Mutating a minibinder against a DUF99 family protein

How can a small helical protein cover a surface where greasy side chains lie among charged ones? The DUF99 family protein from a Candidatus Bathyarchaeota archaeon poses this problem across a site built from helices, strands and loops. Burying hydrocarbon is generally favorable, but polar groups that lose their water need new partners.

The target sequence is: MKQVHISQVKPEFRSIGVTAHRINEKLLIVGVVYRGKDIIDGVVSQVTSVGLGDGIADMLCESKHHGQVRIIILDEAMLPEPVSVENLWEETEKPVLLFSKSMEVDPKYLFEYKERVVRAAGIDEDSARRVLDRIYCESGIEAIRMSDIILRNIVRLHNV

The starting binder, 63 residues long, is: SVEKMVKFYDENMKLVKKEMKDYSPINQKTLKDALADIVPISFKVVDGIDDKDVKKFKKLINK

Modelled complex:
């Protein structure tokens, strides 16, 4: 698959921010689809026992949003287990950005953004920076923040 | 139970409304529809519930 190149990020650019939590050996996955920083086009969810990467791919590919979503955004702090950005890109045909801790293994598709380490698959660094310039605000990525708020509050209310 | 699902829905809607930077009728509708699906899914994972209870829950929150 060829990498995505984005010379201009349009106002209707859609991203999905995904978080997940483990409950009873299953994964509850929530994704929030944003248009830019402001409009939530949708929220998707999935329960899976097949692993987080495959669960995210199933959730997105089965959703009505797959065609319009241009990029998947993840944060390691909001995930209960590792995800291969390369495998997720291959399964969804969507580029993936993962904000990781600054611990380094061999760098593949790595760059720094706002003092955070980003791993990327399916998109070149300059294009990824242009996307992040559009969607990254003072509180971080809104799609991830709202996904986390929805998921964490549900988990807290269940006391799990 | 149906009452517990309604409580979780209401509590989540309150928090999300408080935390959302751009609260608009479009975003509010999207979040209402989303939580109507996510709350029952979370109960199926934790407790296991039947579809009759899910249908009753969705009827109550759409009043």
């Amino acid at each position: 698959m060829k990498q995505v190149h984005i010379s201009q990020v349009k106002p209707e650019f859609r991203s999905i921010g995904v978080t997940a939590h483990r409950i009873n050996e299953k994964l509850l996955i929530v994704g929030v689809v944003y248009r830019g920083k402001d409009i939530i086009d949708g929220v998707v969810s999935q329960v899976t026992s097949v692993g987080l990467g495959d669960g995210i791919a199933d959730m997105l590919c089965e959703s009505k949003h797959h065609g319009q979503v241009r990029i998947i955004i993840l944060d390691e702090a909001m995930l209960p287990e590792p995800v291969s950005v390369e495998n997720l890109w291959e399964e969804t045909e969507k580029p993936v950005l993962l904000f990781s801790k600054s611990m380094e293994v061999d760098p593949k598709y790595l760059f720094e953004y706002k003092e955070r380490v980003v791993r990327a698959a399916g998109i070149d660094e300059d294009s990824a920076r242009r996307v992040l310039d559009r969607i990254y605000c003072e509180s971080g990525i809104e799609a991830i923040r709202m996904s986390d708020i929805i998921l964490r509050n549900i988990v807290r209310l269940h006391n799990v | 139970s149906v009452e517990k699902m309604v409580k979780f829905y209401d509590e989540n809607m309150k928090l999300v409304k408080k935390e959302m930077k751009d609260y608009s009728p479009i975003n509010q509708k999207t979040l209402k529809d989303a939580l109507a699906d996510i709350v029952p899914i979370s109960f199926k994972v934790v407790d296991g519930i039947d579809d009759k209870d899910v249908k009753k829950f969705k009827k109550l929150i759409n009043k």

All structures and binding effects here are computed, and none is measured. Every mutation is in the binder, and each mutant is compared with the template, the best design so far.

1. Would phenylalanine 8 to tyrosine, with isoleucine 38 to phenylalanine, tighten or loosen the grip on the target? Loosen it greatly, by prediction. In the template, Phe8 in the first helix rests on target Leu157 and His158, and Ile38 in the second on target Ser45 and Ile154. The mutant cannot be placed reliably. A buried hydroxyl or an oversized ring could be responsible.

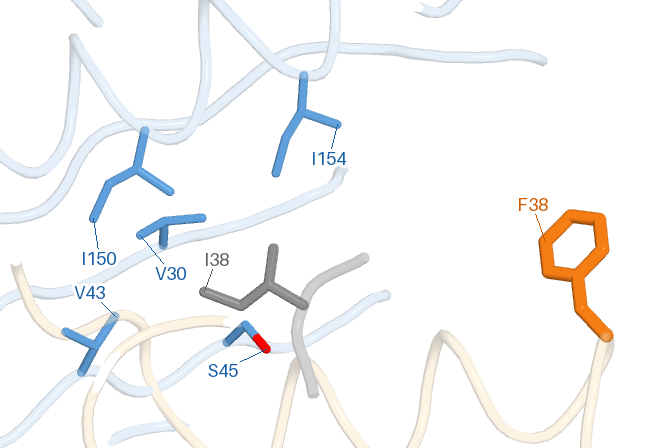
Isoleucine 38 to phenylalanine, overlaid on the template's pose near target Val30, Val43, Ser45, Ile150 and Ile154, with the old side chain gray, the new one orange and target residues blue. Each close-up shows one of several predicted models, with close polar atoms joined by dashes; the text counts only contacts that most of the models share.

2. If we introduce isoleucine 26 to arginine and aspartate 37 to glutamate, should we expect the binder to improve? Yes, improvement is expected. Neither second-helix position has a lasting target contact beforehand, and Glu37 gains none. Arg26 lies against target Ile39, despite the like charge of target Arg35 nearby. That packing may help, though neither mutation is tested alone. This mutant becomes the template.

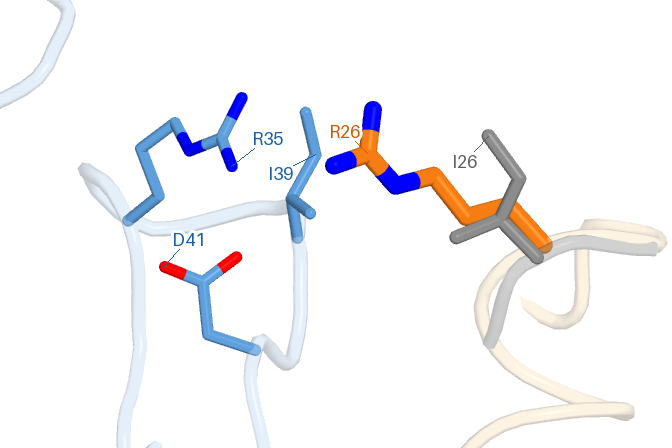
Isoleucine 26 to arginine, with target Arg35, Ile39 and Asp41.

3. Suppose we introduce alanine 34 to glycine, isoleucine 41 to arginine and valine 46 to glutamate. What happens to binding? Predicted binding stays put, as does the template. Along the second helix, Gly34 nearly loses alanine's contact with target Val43, while Arg41 hydrogen-bonds to target Ser45, which isoleucine only grazes. Glu46 gives up target Ile23 but adds a hydrogen bond to target His158. Polar gains may offset lost packing.

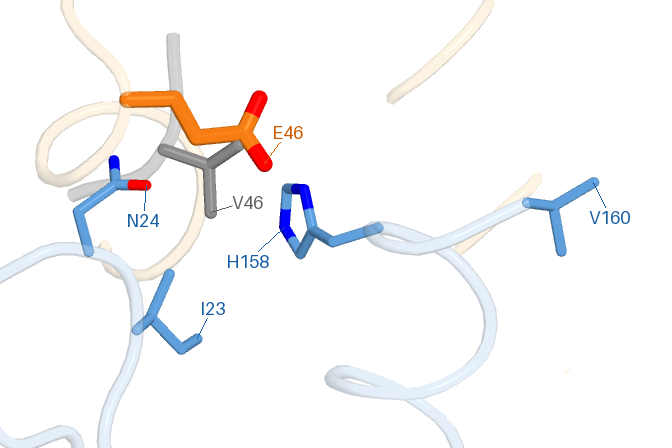
Valine 46 to glutamate, with target Ile23, Asn24, His158 and Val160.

4. True or false: lysine 21 to arginine, with leucine 31 to valine, would boost affinity. False; predicted affinity drops sharply. Lys21, in the loop between the helices, lies against target Glu142, and Leu31, in the second helix, against target Ile40. No trustworthy complex emerges for the mutant. Both mutations preserve chemical class, so shape may matter: arginine has a broader tip and valine a shorter reach.

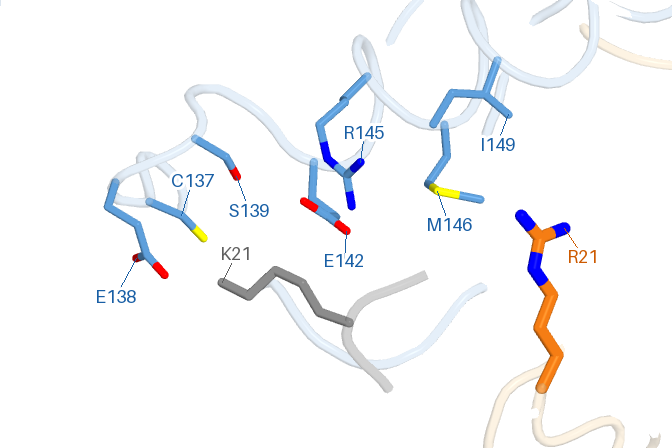
Lysine 21 to arginine, overlaid on the template's pose near target Ser139, Glu142 and Arg145.

5. Which way does binding move with asparagine 12 to histidine, methionine 20 to valine and isoleucine 38 to valine? No real change is predicted. His12, in the first helix, keeps asparagine's hydrogen bond to the backbone of target Ile150 and adds packing on target Ile150, Ile154 and Leu157. The valines reach less far: loop residue 20 retains only target Met146, and residue 38 only target Ile154. These effects may cancel, and the template stands.

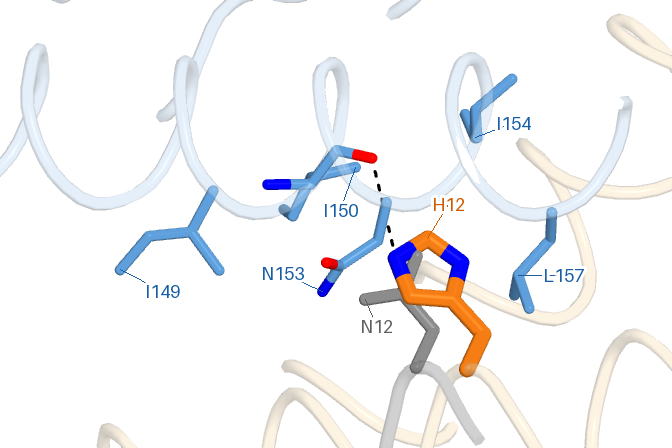
Asparagine 12 to histidine, with target Ile150, Asn153, Ile154 and Leu157.

6. Would glutamate 11 to phenylalanine, lysine 21 to tyrosine and asparagine 27 to glutamine tighten or loosen the grip? Loosen it, the prediction says. Phe11, in the first helix, touches target Leu157 just as glutamate does, but Tyr21 loses target Glu142. Gln27, in the second helix, lacks asparagine's hydrogen bonds to the backbone of target Asp38 and Ile40. An extra methylene plausibly carries the amide out of position.

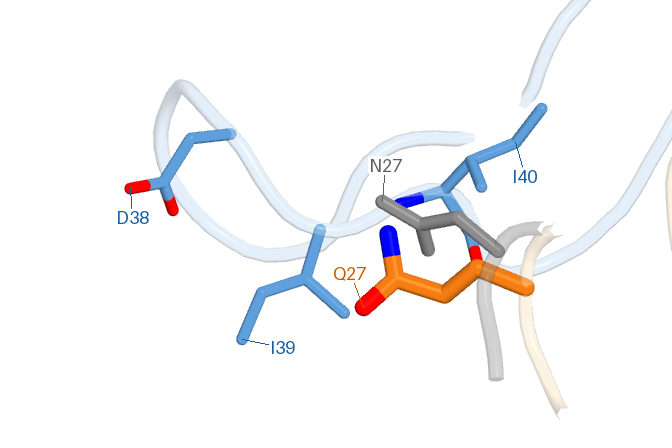
Asparagine 27 to glutamine, with target Asp38, Ile39 and Ile40.

7. Should we expect improvement from lysine 4 to arginine, glutamate 11 to lysine and isoleucine 41 to arginine? No, expect no meaningful change. First-helix position 4 stays clear of the target. Position 11 meets target Leu157 with either charge, presumably through its hydrocarbon stem. Arg41 again hydrogen-bonds to target Ser45 and packs along that strand, but binder Leu15 and Val16 lose contacts elsewhere. The template is retained.

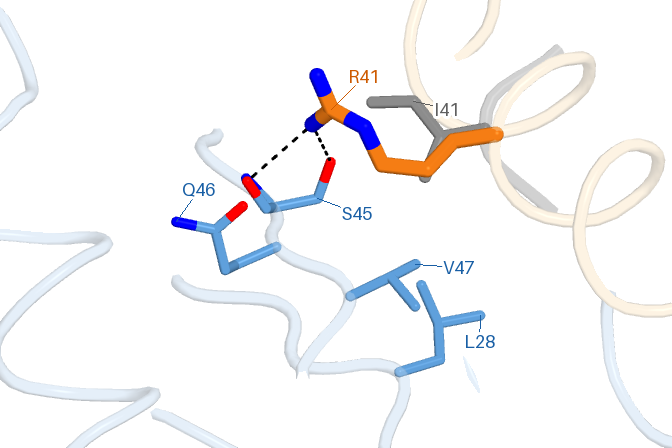
Isoleucine 41 to arginine, with target Leu28, Ser45, Gln46 and Val47.

8. What happens to binding if we introduce leucine 31 to glutamine and isoleucine 41 to glutamate? Predicted binding decreases steeply. In the template, Leu31 sits against target Ile40, and Ile41 brushes target Leu28, Ser45 and Val47. The mutant finds no dependable binding arrangement. Both mutations bring polar groups toward greasy surface, where shedding water is likely costly, although position 41 does accommodate arginine.

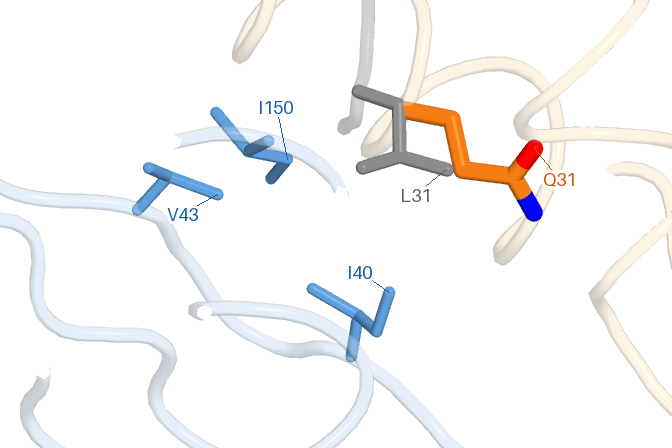
Leucine 31 to glutamine, with target Ile40, Val43 and Ile150.

9. True or false: lysine 21 to arginine, with alanine 34 to valine, would raise affinity. False; computed affinity falls a long way. The template's contacts, Lys21 with target Glu142 and Ala34 with target Val43, have no reliably modelled counterparts. Branched valine may crowd a space suited to a methyl group. Arg21 also appears in mutant 4, making it suspect, but each time a companion mutation could be the cause.

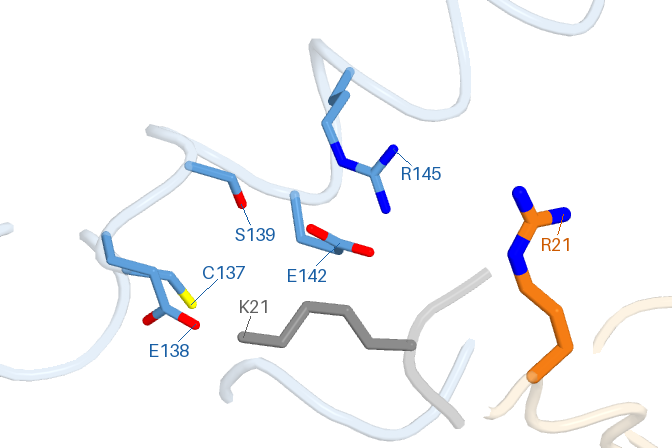
Lysine 21 to arginine, overlaid on the template's pose near target Cys137, Glu138, Ser139, Glu142 and Arg145.

10. For phenylalanine 8 to valine with asparagine 27 to phenylalanine, what is the direction of any change? Steeply downward, according to the prediction. Val8 touches target Ile154 and Leu157 but misses target His158, which the ring reaches. Phe27 still lies on target Ile40, yet its side chain cannot make asparagine's hydrogen bonds. As in mutant 6, that loss probably matters, and binder Thr30 also slips off target Ile40.

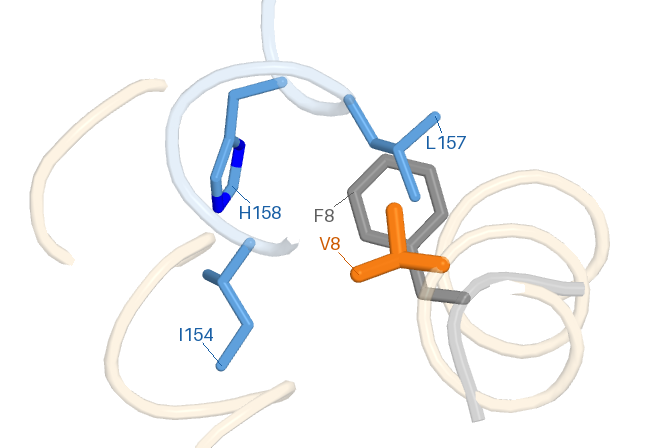
Phenylalanine 8 to valine, with target Ile154, Leu157 and His158.

11. Would leucine 31 to phenylalanine and isoleucine 41 to methionine tighten or loosen the grip? The modelled grip loosens. Phe31 extends beyond target Ile40 to Val32, Val43, Met146 and Ile150, and Met41 settles onto strand residues that isoleucine only skims. Meanwhile, binder Val16 loses target Met146, binder Met20 loses target Ile40, and binder Glu19 loses its backbone hydrogen bond with target Arg145. The added bulk may displace these neighbors.

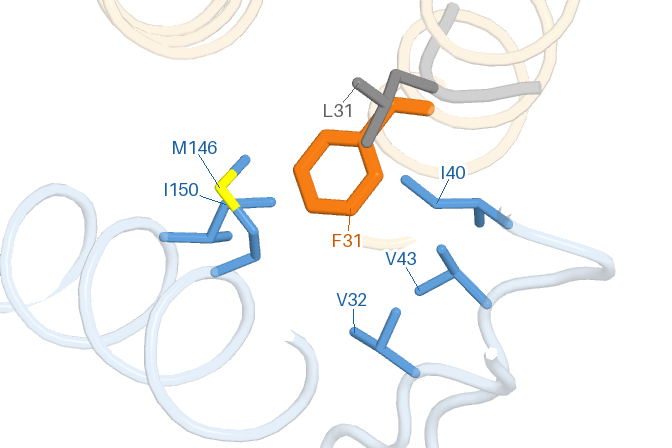
Leucine 31 to phenylalanine, with target Val32, Ile40, Val43, Met146 and Ile150.

12. If we introduce asparagine 12 to alanine, leucine 15 to alanine and tyrosine 23 to asparagine, should the binder improve? Yes, improvement is predicted. Ala12 gives up the hydrogen bond to target Ile150, and Ala15 keeps target Asn153 but releases target Ile149. Loop position 23 has no stable target contact either way. Binder Phe8 gains target Ile154, and binder Val16 trades target Met146 for Ile149 and Ile150. Smaller side chains may let the first helix seat better, though no mutation is isolated. All three enter the template.

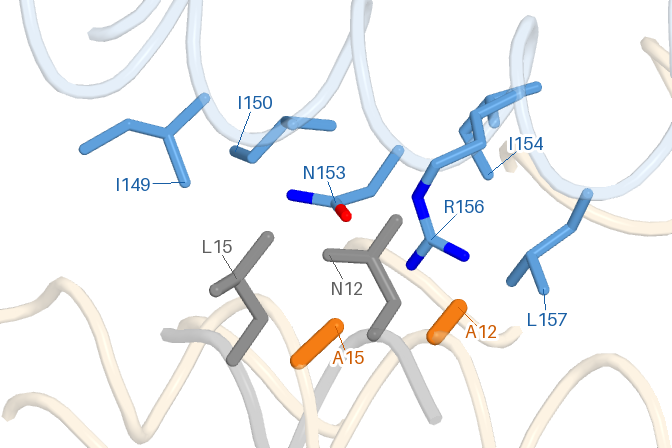
Asparagine 12 to alanine and leucine 15 to alanine, with target Ile149, Ile150, Asn153, Ile154 and Leu157.

13. Suppose we introduce lysine 4 to arginine, methionine 20 to alanine and serine 42 to valine. What happens to binding? It is expected to hold steady, leaving the template unchanged. Arg4 remains out of contact. Ala20 keeps target Met146 and makes a backbone hydrogen bond with target Arg145 as binder Glu19 loses one. In the second helix, Val42 exchanges serine's hydrogen bond to target His158 for packing on target Ile154 and His158, apparently an even trade.

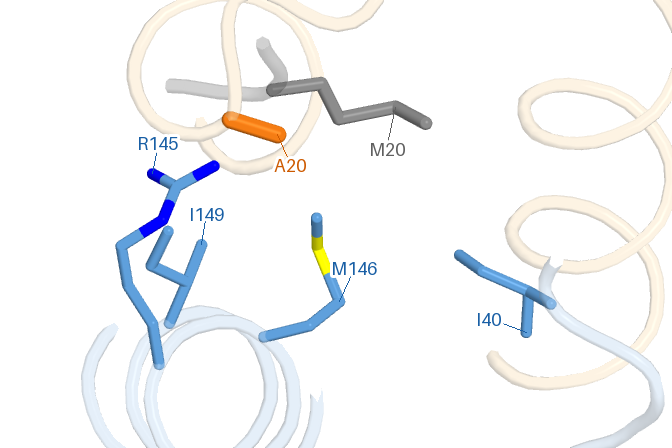
Methionine 20 to alanine, with target Ile40, Arg145, Met146 and Ile149.

14. True or false: phenylalanine 8 to valine, lysine 14 to glutamate and aspartate 22 to isoleucine would boost affinity. False; predicted affinity goes down. Val8 retains target Leu157 but loses target Ile154 and His158. First-helix position 14 stays away from the target. In the loop, Ile22 removes a negative charge beside target Asp38, but any relief seems outweighed. Binder Glu19 also switches its salt bridge from target Arg152 to Arg145.

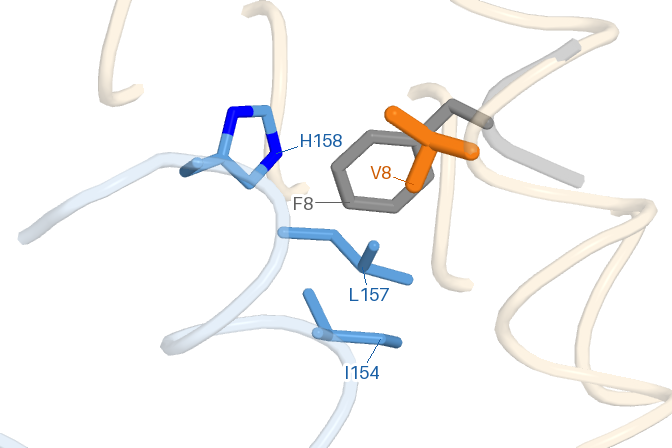
Phenylalanine 8 to valine, with target Ile154, Leu157 and His158.

15. Which way does binding move with phenylalanine 8 to valine, glutamate 11 to lysine and aspartate 22 to isoleucine? Downward: computed binding deteriorates. Val8 again reaches only target Leu157, which Lys11 touches as glutamate does. Ile22 now rests against target Asp38, replacing like-charge proximity with packing, while binder Val45 loses its backbone hydrogen bond with target Asn24. The missing ring is a likely cause.

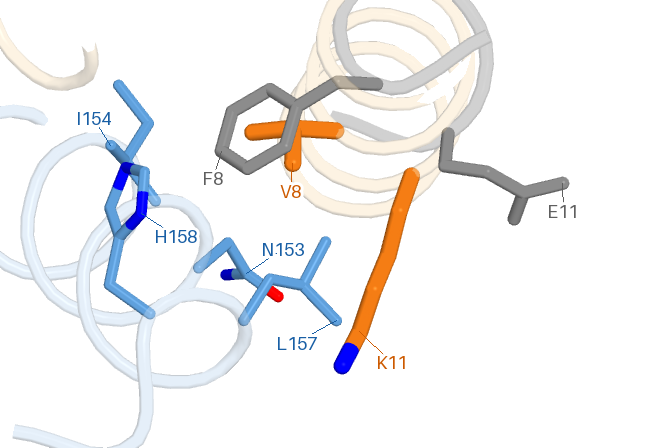
Phenylalanine 8 to valine and glutamate 11 to lysine, with target Asn153, Ile154, Leu157 and His158.

16. Would just phenylalanine 8 to valine and glutamate 11 to lysine tighten or loosen the grip? Loosen it, by prediction, so the decline does not require Ile22. Both new residues touch only target Leu157, and binder Lys21 loses its salt bridge with target Glu142. Since Lys11 is tolerated in mutant 7, on an earlier template, the evidence points toward valine being too small to replace Phe8.

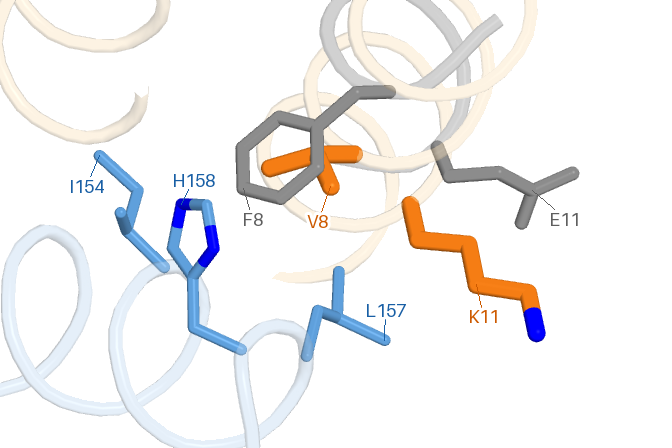
Phenylalanine 8 to valine and glutamate 11 to lysine, with target Ile154, Leu157 and His158.

17. Should we expect improvement from valine 16 to phenylalanine, glutamate 19 to arginine and isoleucine 38 to glutamine? No, expect a severe decline. In the template's first helix, Val16 fits against target Ile149, Ile150 and Asn153, and Glu19 pairs with target Arg152. Ile38 covers target Ser45 and Ile154. The mutant's position on the target is unresolved. Crowding at 16, charge repulsion at 19 and a buried amide at 38 are all plausible causes.

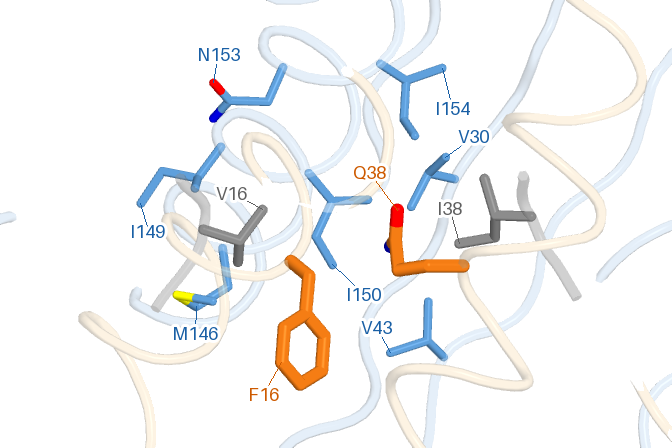
Valine 16 to phenylalanine and isoleucine 38 to glutamine, overlaid on the template's pose near target Val30, Val43, Ile149, Ile150 and Ile154.

The best design is mutant 12, which carries Arg26 and Glu37 along with Ala12, Ala15 and Asn23. It is predicted to bind far better than the starting binder, with a confidently modelled interface.

Its sequence is: SVEKMVKFYDEAMKAVKKEMKDNSPRNQKTLKDALAEIVPISFKVVDGIDDKDVKKFKKLINK

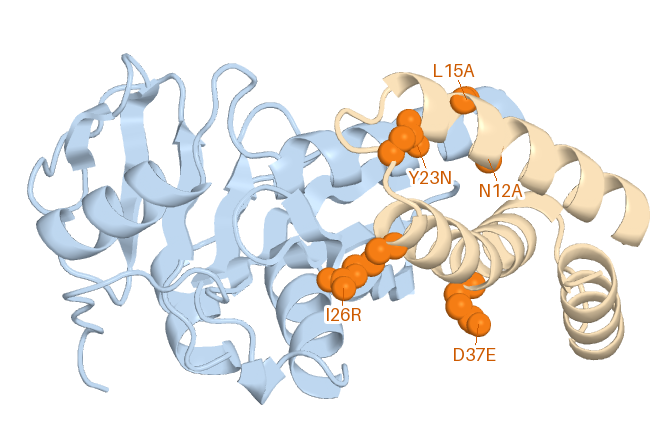
The whole final complex, with the target pale blue, the binder pale orange and side chains that differ from the start as orange spheres.

What does this target want from a binder? Because the mutations come in groups, each preference is an inference. Against the target helix running from Ile149 to His158, the predictions favor phenylalanine at binder position 8, compact valine at 16 and small residues at 12 and 15. They also favor moderately sized hydrophobic side chains in the second helix: Leu31 near target Ile40 and Ile150, Ala34 on target Val43, and Ile38 on target Ile154.

The favored polar contacts are binder Asn27 with the backbone of target Asp38 and Ile40, binder Lys21 with target Glu142, and binder Glu19 with the nearby target arginines. Binder Arg26 can lie along target Ile39. Binder positions 4, 11, 20, 41, 42 and 46 accept some variation.

The predictions argue against shrinking Phe8, replacing Lys21 or Asn27, reversing the charge at 19, adding bulk at 16, 31, 34 or 38, and placing polar groups at 31 or 38. Extra contacts alone do not reliably improve predicted binding.